Scientist: The starting design is a 75-residue minibinder against an ESX-1 secretion-associated protein from Streptomycetaceae.

The target sequence: MDMATPTGTDVDVNITEVEHVATDMVTSAKSTQDALQSLRGVVTALLNPDGGLYLRKTSPQMTQSYDELTTSLDKAMVSIKQFSDTFQVVVSNLRSLDGEDVKPPPAHTT

The starting binder: NSRIALAVNDVFMSLGFAAIPLNNIMAGETGGSASEYRKYKRKARRKIDELEKEDGLSDRVKEAVKEFRSVLNLL

Predicted complex (target, then binder):
């Protein structure tokens, strides 16, 4: 099989659209996490002694488990951010090889 | 009412448990995360529907049900 030297037309990748997808993934995950945190506040208020649904033994256990849930969501969010950052670097490198304008990678936040 | 408090907790936890595998799928994880996402999303929908049908819910709980469904639709 003969592999010709690639030209810009042989790699028909919409890099701008790919970058928007990566950004949309992060935005969507953040929106979901923010919504769940707001909802946690609503549920916690209901389970507090003045909220109408307080169970003296059980409600503290429930709300304590919400910390573990939040920690798990935070870990998944870190993974999404790392994937998006890596993906954008790969896309930027493909643009450089394809002869299109090179965009600096997003700034790393550590 | 202990039954309603447990139902509220069940709904919230189910929504959270659906969001975790969803985020892992979006991060490129392979394996069983799609099955877990669908499982917990279906469970959350069922629990919200059951809670919404309960008699005697306070206005605060009724508002919480609306917020539960809003988050379900976001997932």
């Amino acid at each position: 099989m003969d592999m010709a030297t690639p030209t810009g037309t042989d790699v028909d990748v919409n890099i701008t659209e790919v970058e928007h997808v990566a950004t949309d993934m992060v935005t969507s995950a953040k929106s979901t996490q923010d919504a769940l945190q707001s909802l946690r506040g609503v549920v916690t208020a209901l389970l507090n002694p003045d909220g109408g649904l307080y169970l003296r033994k059980t409600s503290p256990q429930m709300t304590q488990s919400y910390d573990e849930l939040t920690t798990s969501l935070d870990k998944a969010m870190v993974s999404i951010k790392q994937f998006s950052d890596t993906f954008q670097v790969v896309v930027s490198n493909l643009r450089s090889l394809d002869g299109e304008d090179v965009k600096p990678p997003p700034a790393h936040t550590t | 009412n202990s039954r309603i408090a447990l139902a509220v907790n069940d709904v919230f936890m189910s929504l959270g448990f659906a969001a975790i595998p969803l985020n892992n799928i979006m991060a490129g994880e392979t394996g069983g995360s799609a099955s877990e996402y669908r499982k917990y999303k279906r469970k959350a929908r069922r629990k919200i529907d059951e809670l919404e049908k309960e008699d005697g819910l306070s206005d605060r709980v009724k508002e919480a049900v609306k917020e539960f469904r809003s988050v379900l639709n976001l997932l």

How do the two sit together?

Colleague: Every structure and binding effect here is computed, and none is measured. The binder's first helix lies along a largely hydrophobic surface of the target's helices. Its beginning meets the target's loop residues Leu53 and Leu55, its middle covers Tyr66 and Leu69, and its far end reaches Ala76 and Ile80. Alongside, the binder's third helix rests on the target from Ala35 to Leu46.

Scientist: What happens with the binder changes N9D and A64K together?

Colleague: Asn9 lies against the target's Met62 and hydrogen-bonds to Tyr66, while Ala64 only grazes the target's Val42 and Leu46. This design ranks far lower than the start, and the prediction cannot place it reliably. Both changes put charge beside hydrophobic surface, where shedding water is probably costly, but neither can be blamed alone.

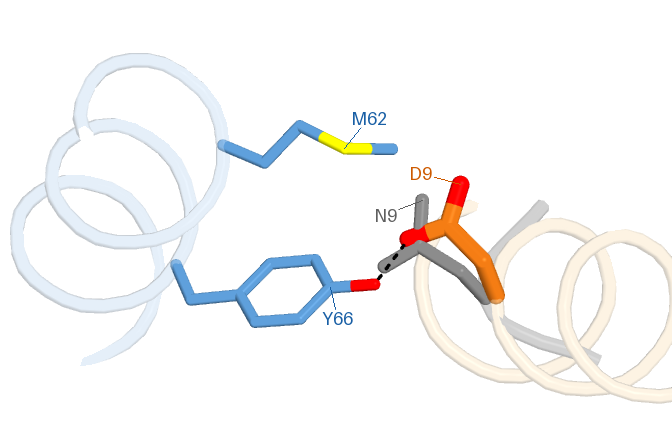
N9D beside target Met62 and Tyr66, with the old side chain gray, the new one orange and target residues blue. The close-ups each come from a single predicted structure, whose polar contacts are dashed; the text counts only contacts that most of the models share.

Scientist: And F12Y?

Colleague: Phe12, midway along the first helix, nestles among the target's Leu39, Arg40, Val43, Tyr66 and Leu69. Tyrosine is predicted to boost binding, making this the best design so far. It keeps those neighbours, and the binder's Glu29 gains contact with the target's Ser79. The ring probably preserves the fit, but no hydrogen bond appears for the added hydroxyl, so the source of the gain is uncertain.

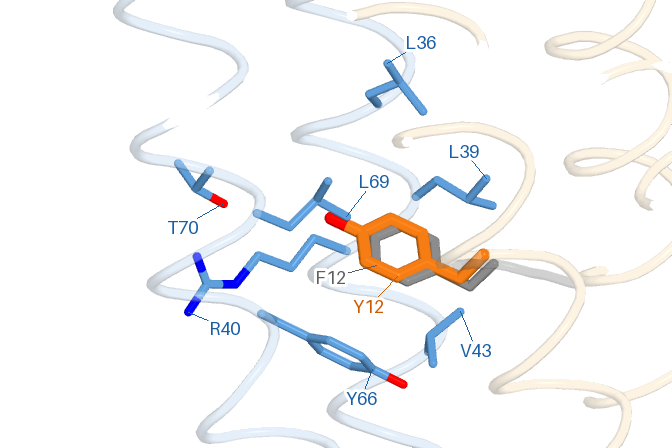
F12Y among target Leu39, Arg40, Val43, Tyr66 and Leu69.

Scientist: With tyrosine carried forward, what does Y12L do?

Colleague: It replaces the ring that spans from the target's Leu39 and Val43 to Tyr66 and Leu69. The design comes out far behind in the prediction, with no dependable bound arrangement. Leucine is hydrophobic too, but is probably too short, and lacks the flat face, to fill that space. Tyr12 stays.

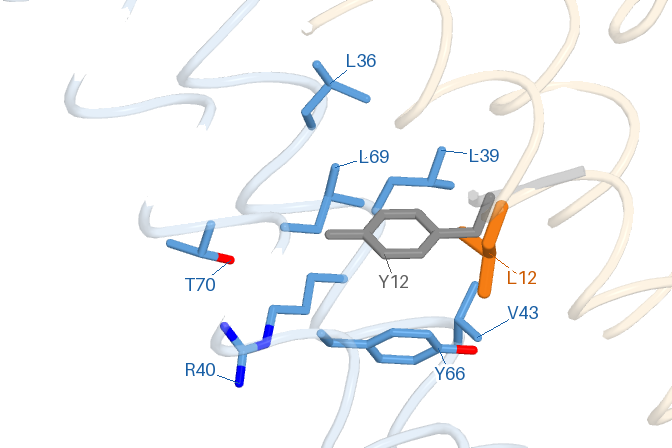
Y12L laid onto the earlier design's pose, near target Leu39, Val43, Tyr66 and Leu69.

Scientist: What about E67K, on the third helix?

Colleague: Glu67 only skims the target's Ser38, Leu39 and Val42. Predicted binding is essentially unchanged, so the change is not kept. Lysine does lean on the target's Val42, but tolerance of a reversed charge suggests that this position contributes little.

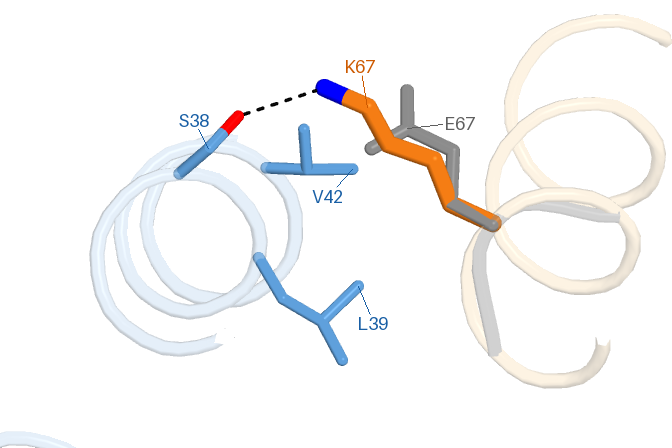
E67K beside target Ser38, Leu39 and Val42.

Scientist: How does Y12W fare?

Colleague: Tyr12 occupies the hollow lined by the target's Leu39, Arg40, Val43, Tyr66 and Leu69. With tryptophan there, the design ranks far lower and has no trustworthy placement on the target. The larger double ring may be harder to accommodate than the single one.

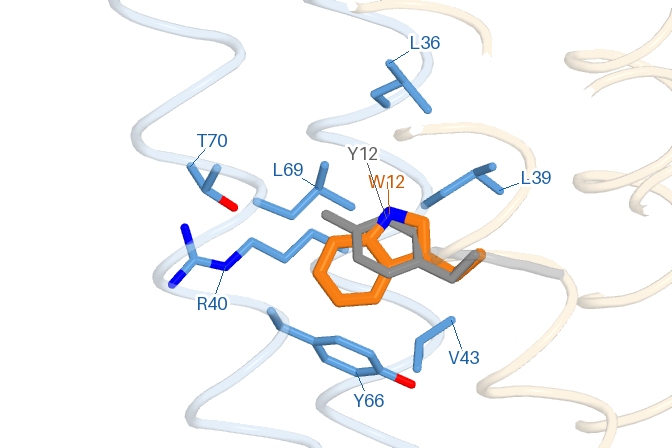
Y12W with target Leu39, Arg40, Val43, Tyr66 and Leu69.

Scientist: And L15I?

Colleague: Leu15 lightly brushes the target's Leu36 and Leu39. Isoleucine is predicted to diminish binding, even though it settles against Leu39 and the binder's Asn9 adds packing against the target's Tyr66. The contacts don't explain the loss. One possibility is that isoleucine, which branches close to the backbone, suits the helix less well.

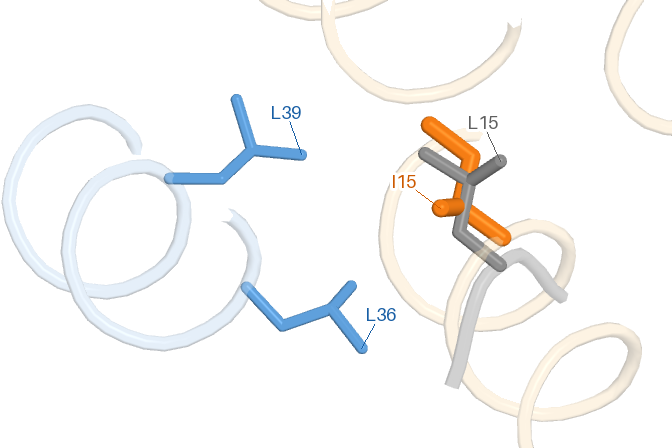
L15I next to target Leu36 and Leu39.

Scientist: What comes of pairing A5T with I20W?

Colleague: Ala5 rests on the target's Leu53 and Leu55, and Ile20 on its Ser72 and Leu73. The pair comes out behind in the prediction. Thr5 keeps its neighbours, reaches the target's Met62 and hydrogen-bonds to the backbone of Leu53, while Trp20 touches what isoleucine did. Meanwhile the binder's Leu6 loses Met62. Extra bulk at either site may shift the helix, and a new hydrogen bond is no guarantee of a better design.

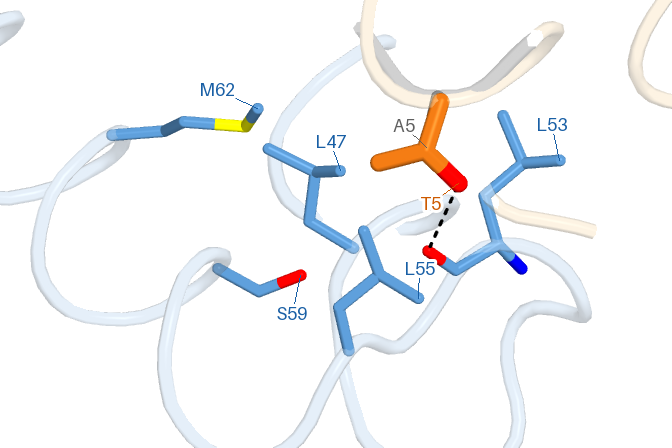
A5T near target Leu53, Leu55 and Met62.

Scientist: What does S2A do at the start of that helix?

Colleague: Ser2 touches the target's Leu55. The alanine design ranks lower. That contact survives, but far along the helix the binder's Met26 loses the target's Ile80. Serine often stabilizes the beginning of a helix, which might matter here, though the local contacts offer no explanation.

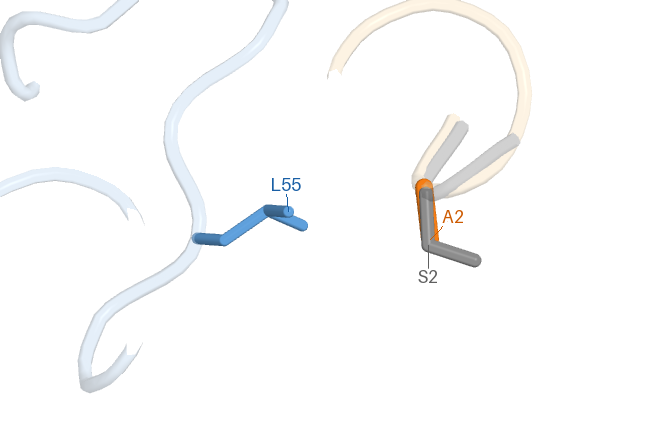
S2A beside target Leu55.

Scientist: How about F68W with V71S?

Colleague: Both are on the third helix, where Phe68 meets the target's Leu39 and Val43, and Val71 its Ala35, Leu36 and Leu39. Together they are predicted to diminish binding sharply, and no reliable complex emerges. Tryptophan may crowd the interface, and serine gives up hydrophobic surface. Either or both could be responsible.

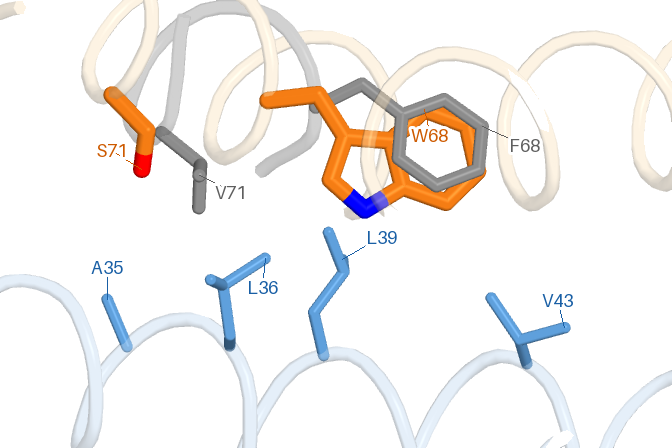
F68W and V71S laid onto the earlier design's pose, with target Ala35, Leu36, Leu39 and Val43.

Scientist: And G16F?

Colleague: Gly16, having no side chain, makes only faint contact with the target's Leu36, Leu69 and Leu73. Phenylalanine ranks far lower. The ring touches all of those and the target's Thr70, but the binder's Tyr12, Ile20 and Met26 lose the target's Leu69, Leu73 and Ile80, respectively. It seems to act as a wedge where glycine lets the helices lie close.

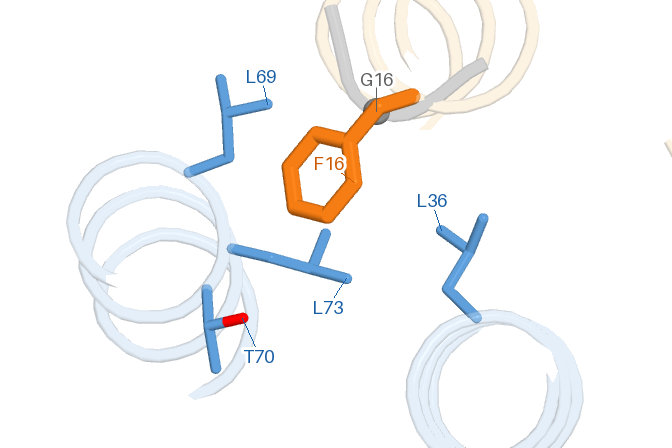
G16F among target Leu36, Leu69, Thr70 and Leu73.

Scientist: What happens with P21Y?

Colleague: Pro21 is in the first helix and has no consistent contact with the target. The change comes out ahead in the prediction and joins F12Y in the best design so far. Tyr21 has no lasting contact either, but the neighbouring Ile20 now reaches the target's Leu69. Proline interrupts a helix's backbone hydrogen bonding, so replacing it plausibly helps the helix present its other side chains.

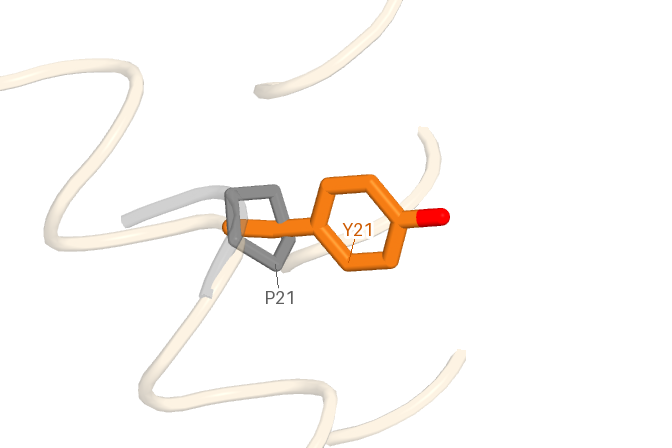
P21Y, with no target residue close enough to be drawn.

Scientist: On that background, what does Y12W do?

Colleague: Tyr12 still sits among the target's Leu39, Arg40, Val43, Tyr66 and Leu69. Tryptophan ranks lower, though this time the binder can be placed. Trp12 keeps those contacts and hydrogen-bonds to the backbone of the target's Leu36, and the binder's Leu6, Asn9 and Met13 add packing on the target's Leu55, Tyr66 and Leu69. These gains don't account for the result, but both tryptophan designs suggest that a single ring fits better.

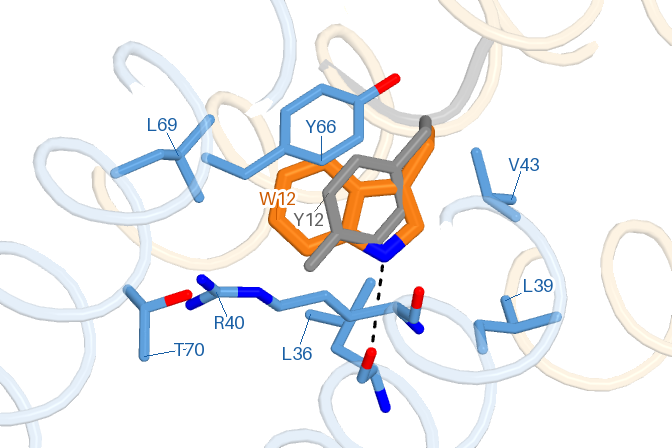
Y12W near target Leu36, Leu39, Arg40, Val43, Tyr66 and Leu69.

Scientist: What about V8T together with F17M?

Colleague: Val8 contacts the target's Val43 and Leu53, and Phe17 its Leu69. The design ranks about level with the best so far and is not adopted. Thr8 holds Val43 but lets go of Leu53, and Met17 still covers Leu69. Threonine resembles valine in shape and methionine remains hydrophobic, which may explain the tolerance, although opposing effects could also cancel.

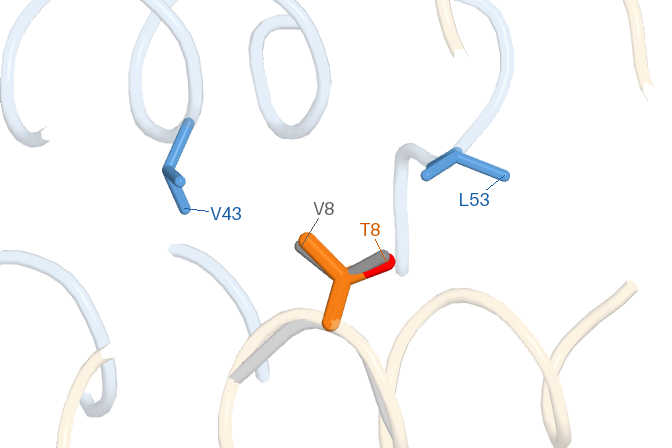
V8T beside target Val43 and Leu53.

Scientist: And V8Y with N9L?

Colleague: Val8 is tucked against the target's Val43 and Leu53, while Asn9 touches its Met62 and hydrogen-bonds to Tyr66. This pair falls far behind in the prediction, leaving the binder's position uncertain. Tyrosine may be too large for valine's space, and leucine's side chain cannot make asparagine's hydrogen bond. Both designs that replace Asn9 do badly, but each carries another change.

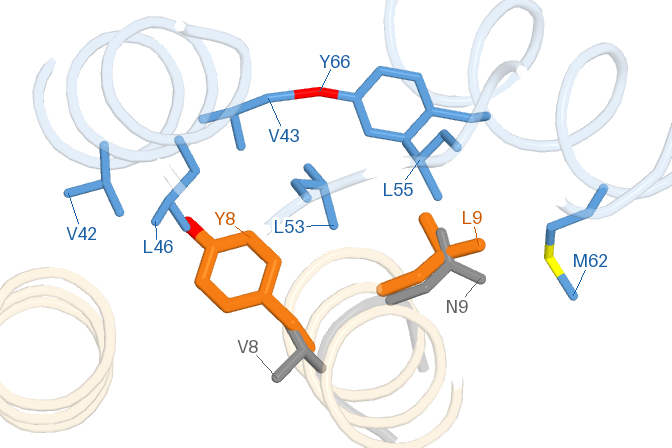
V8Y and N9L near target Val43, Leu53, Met62 and Tyr66.

Scientist: What does L75R do at the binder's tail?

Colleague: Leu75 just grazes the target's Thr32. Arginine leaves predicted binding about where it was, so leucine stays. Arg75 lies against the target's Ser28 and Ala29, while the binder's Ser2 loses the target's Leu55 and its Ile20 loses Leu69. The gains and losses may offset each other.

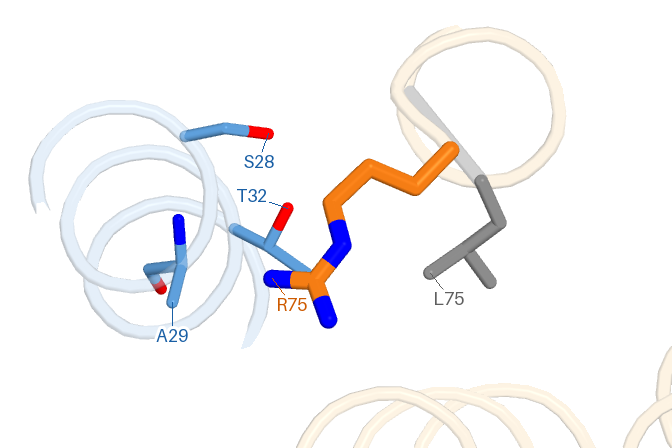
L75R beside target Ser28, Ala29 and Thr32.

Scientist: How does I4V compare?

Colleague: Ile4 leans on Leu53 in the target's loop. The ranking hardly moves, and the change is not carried forward. Valine reaches the same leucine, so isoleucine's extra carbon appears dispensable.

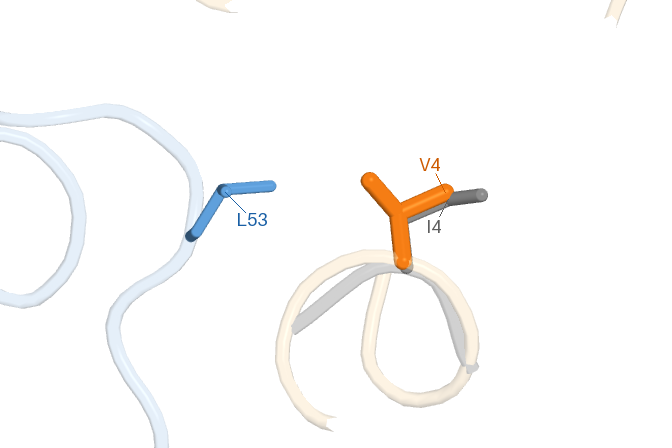
I4V next to target Leu53.

Scientist: What about N23F and N24Q?

Colleague: Toward the far end of the first helix, Asn23 touches the target's Ala76 and Ile80, and Asn24 only brushes Ala76. The pair is predicted to boost binding, and both changes enter the best design so far. Phe23 keeps the old contacts and extends to the target's Ala29, Thr32, Gln33, Leu73 and Met77. Gln24 remains peripheral, and the binder's Val61 loses contact with the target's Leu46. A ring filling a mostly hydrophobic pocket is a plausible reason, though no design separates the two changes.

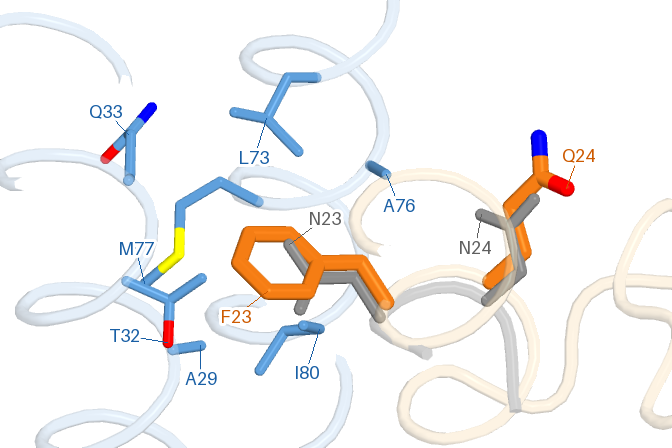
N23F and N24Q with target Ala29, Thr32, Gln33, Leu73, Ala76, Met77 and Ile80.

Scientist: From there, what happens with Y12K and V71S?

Colleague: Tyr12 contacts the target's Leu39, Arg40, Val43, Tyr66 and Leu69, and Val71 its Ala35, Leu36 and Leu39. The design ranks far lower. Lys12 retains only Val43 and Tyr66, and Ser71 scarcely reaches Ala35 and Leu39. The binder's Met13 gains the target's Leu69, but Asn9 loses its hydrogen bond and Phe23 loses the target's Met77. Polar side chains probably cover this hydrophobic surface poorly, although each change's share is unknown.

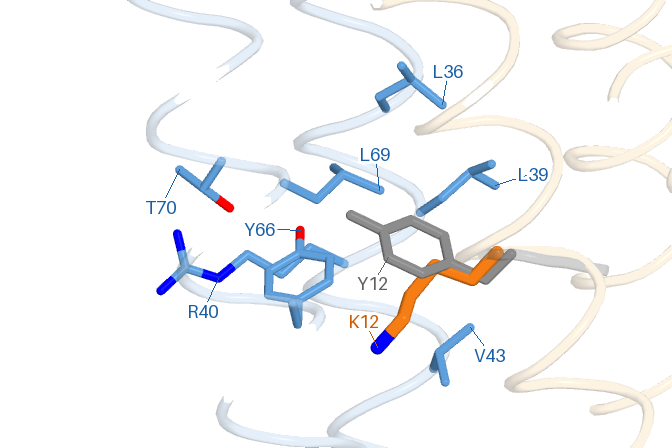
Y12K among target Leu39, Arg40, Val43, Tyr66 and Leu69.

Scientist: Which design is best overall?

Colleague: The one carrying F12Y, P21Y, N23F and N24Q. It ranks far higher than the start, and its interface is predicted with confidence.

Its sequence: NSRIALAVNDVYMSLGFAAIYLFQIMAGETGGSASEYRKYKRKARRKIDELEKEDGLSDRVKEAVKEFRSVLNLL

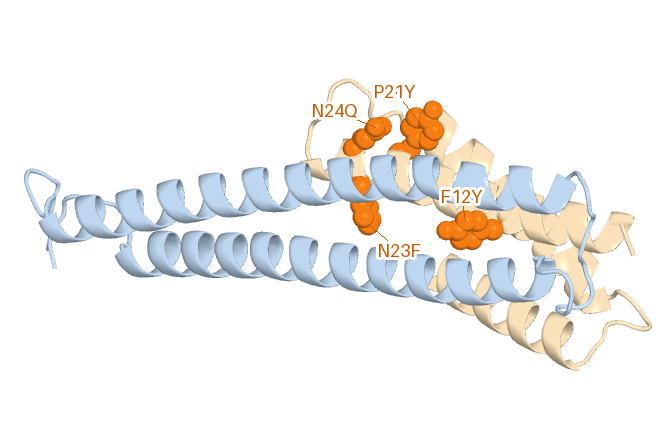
The whole final complex, with the target pale blue, the binder pale orange and side chains that differ from the start as orange spheres.

Scientist: So what does this target want from a binder?

Colleague: The predictions favor a long helix with two aromatic anchors. At binder position 12, facing the target's Leu39, Val43, Tyr66 and Leu69, they favor a single ring, tyrosine over phenylalanine, and disfavor leucine and tryptophan. At position 23 they favor phenylalanine, seen only alongside Gln24, reaching toward the target's Leu73 and Met77. Between the anchors, they prefer glycine to a bulky ring at 16, and tyrosine to proline at 21.

They also favor keeping the binder's Ser2 and Leu15 and, on the weaker evidence of paired changes, a compact residue at 8, Asn9 with its hydrogen bond to the target's Tyr66, and hydrophobic Phe68 and Val71 on the third helix. Binder positions 4, 67 and 75 appear more forgiving. The things to avoid are charge against the hydrophobic centre and bulk where the helices already lie close, even when it adds contacts.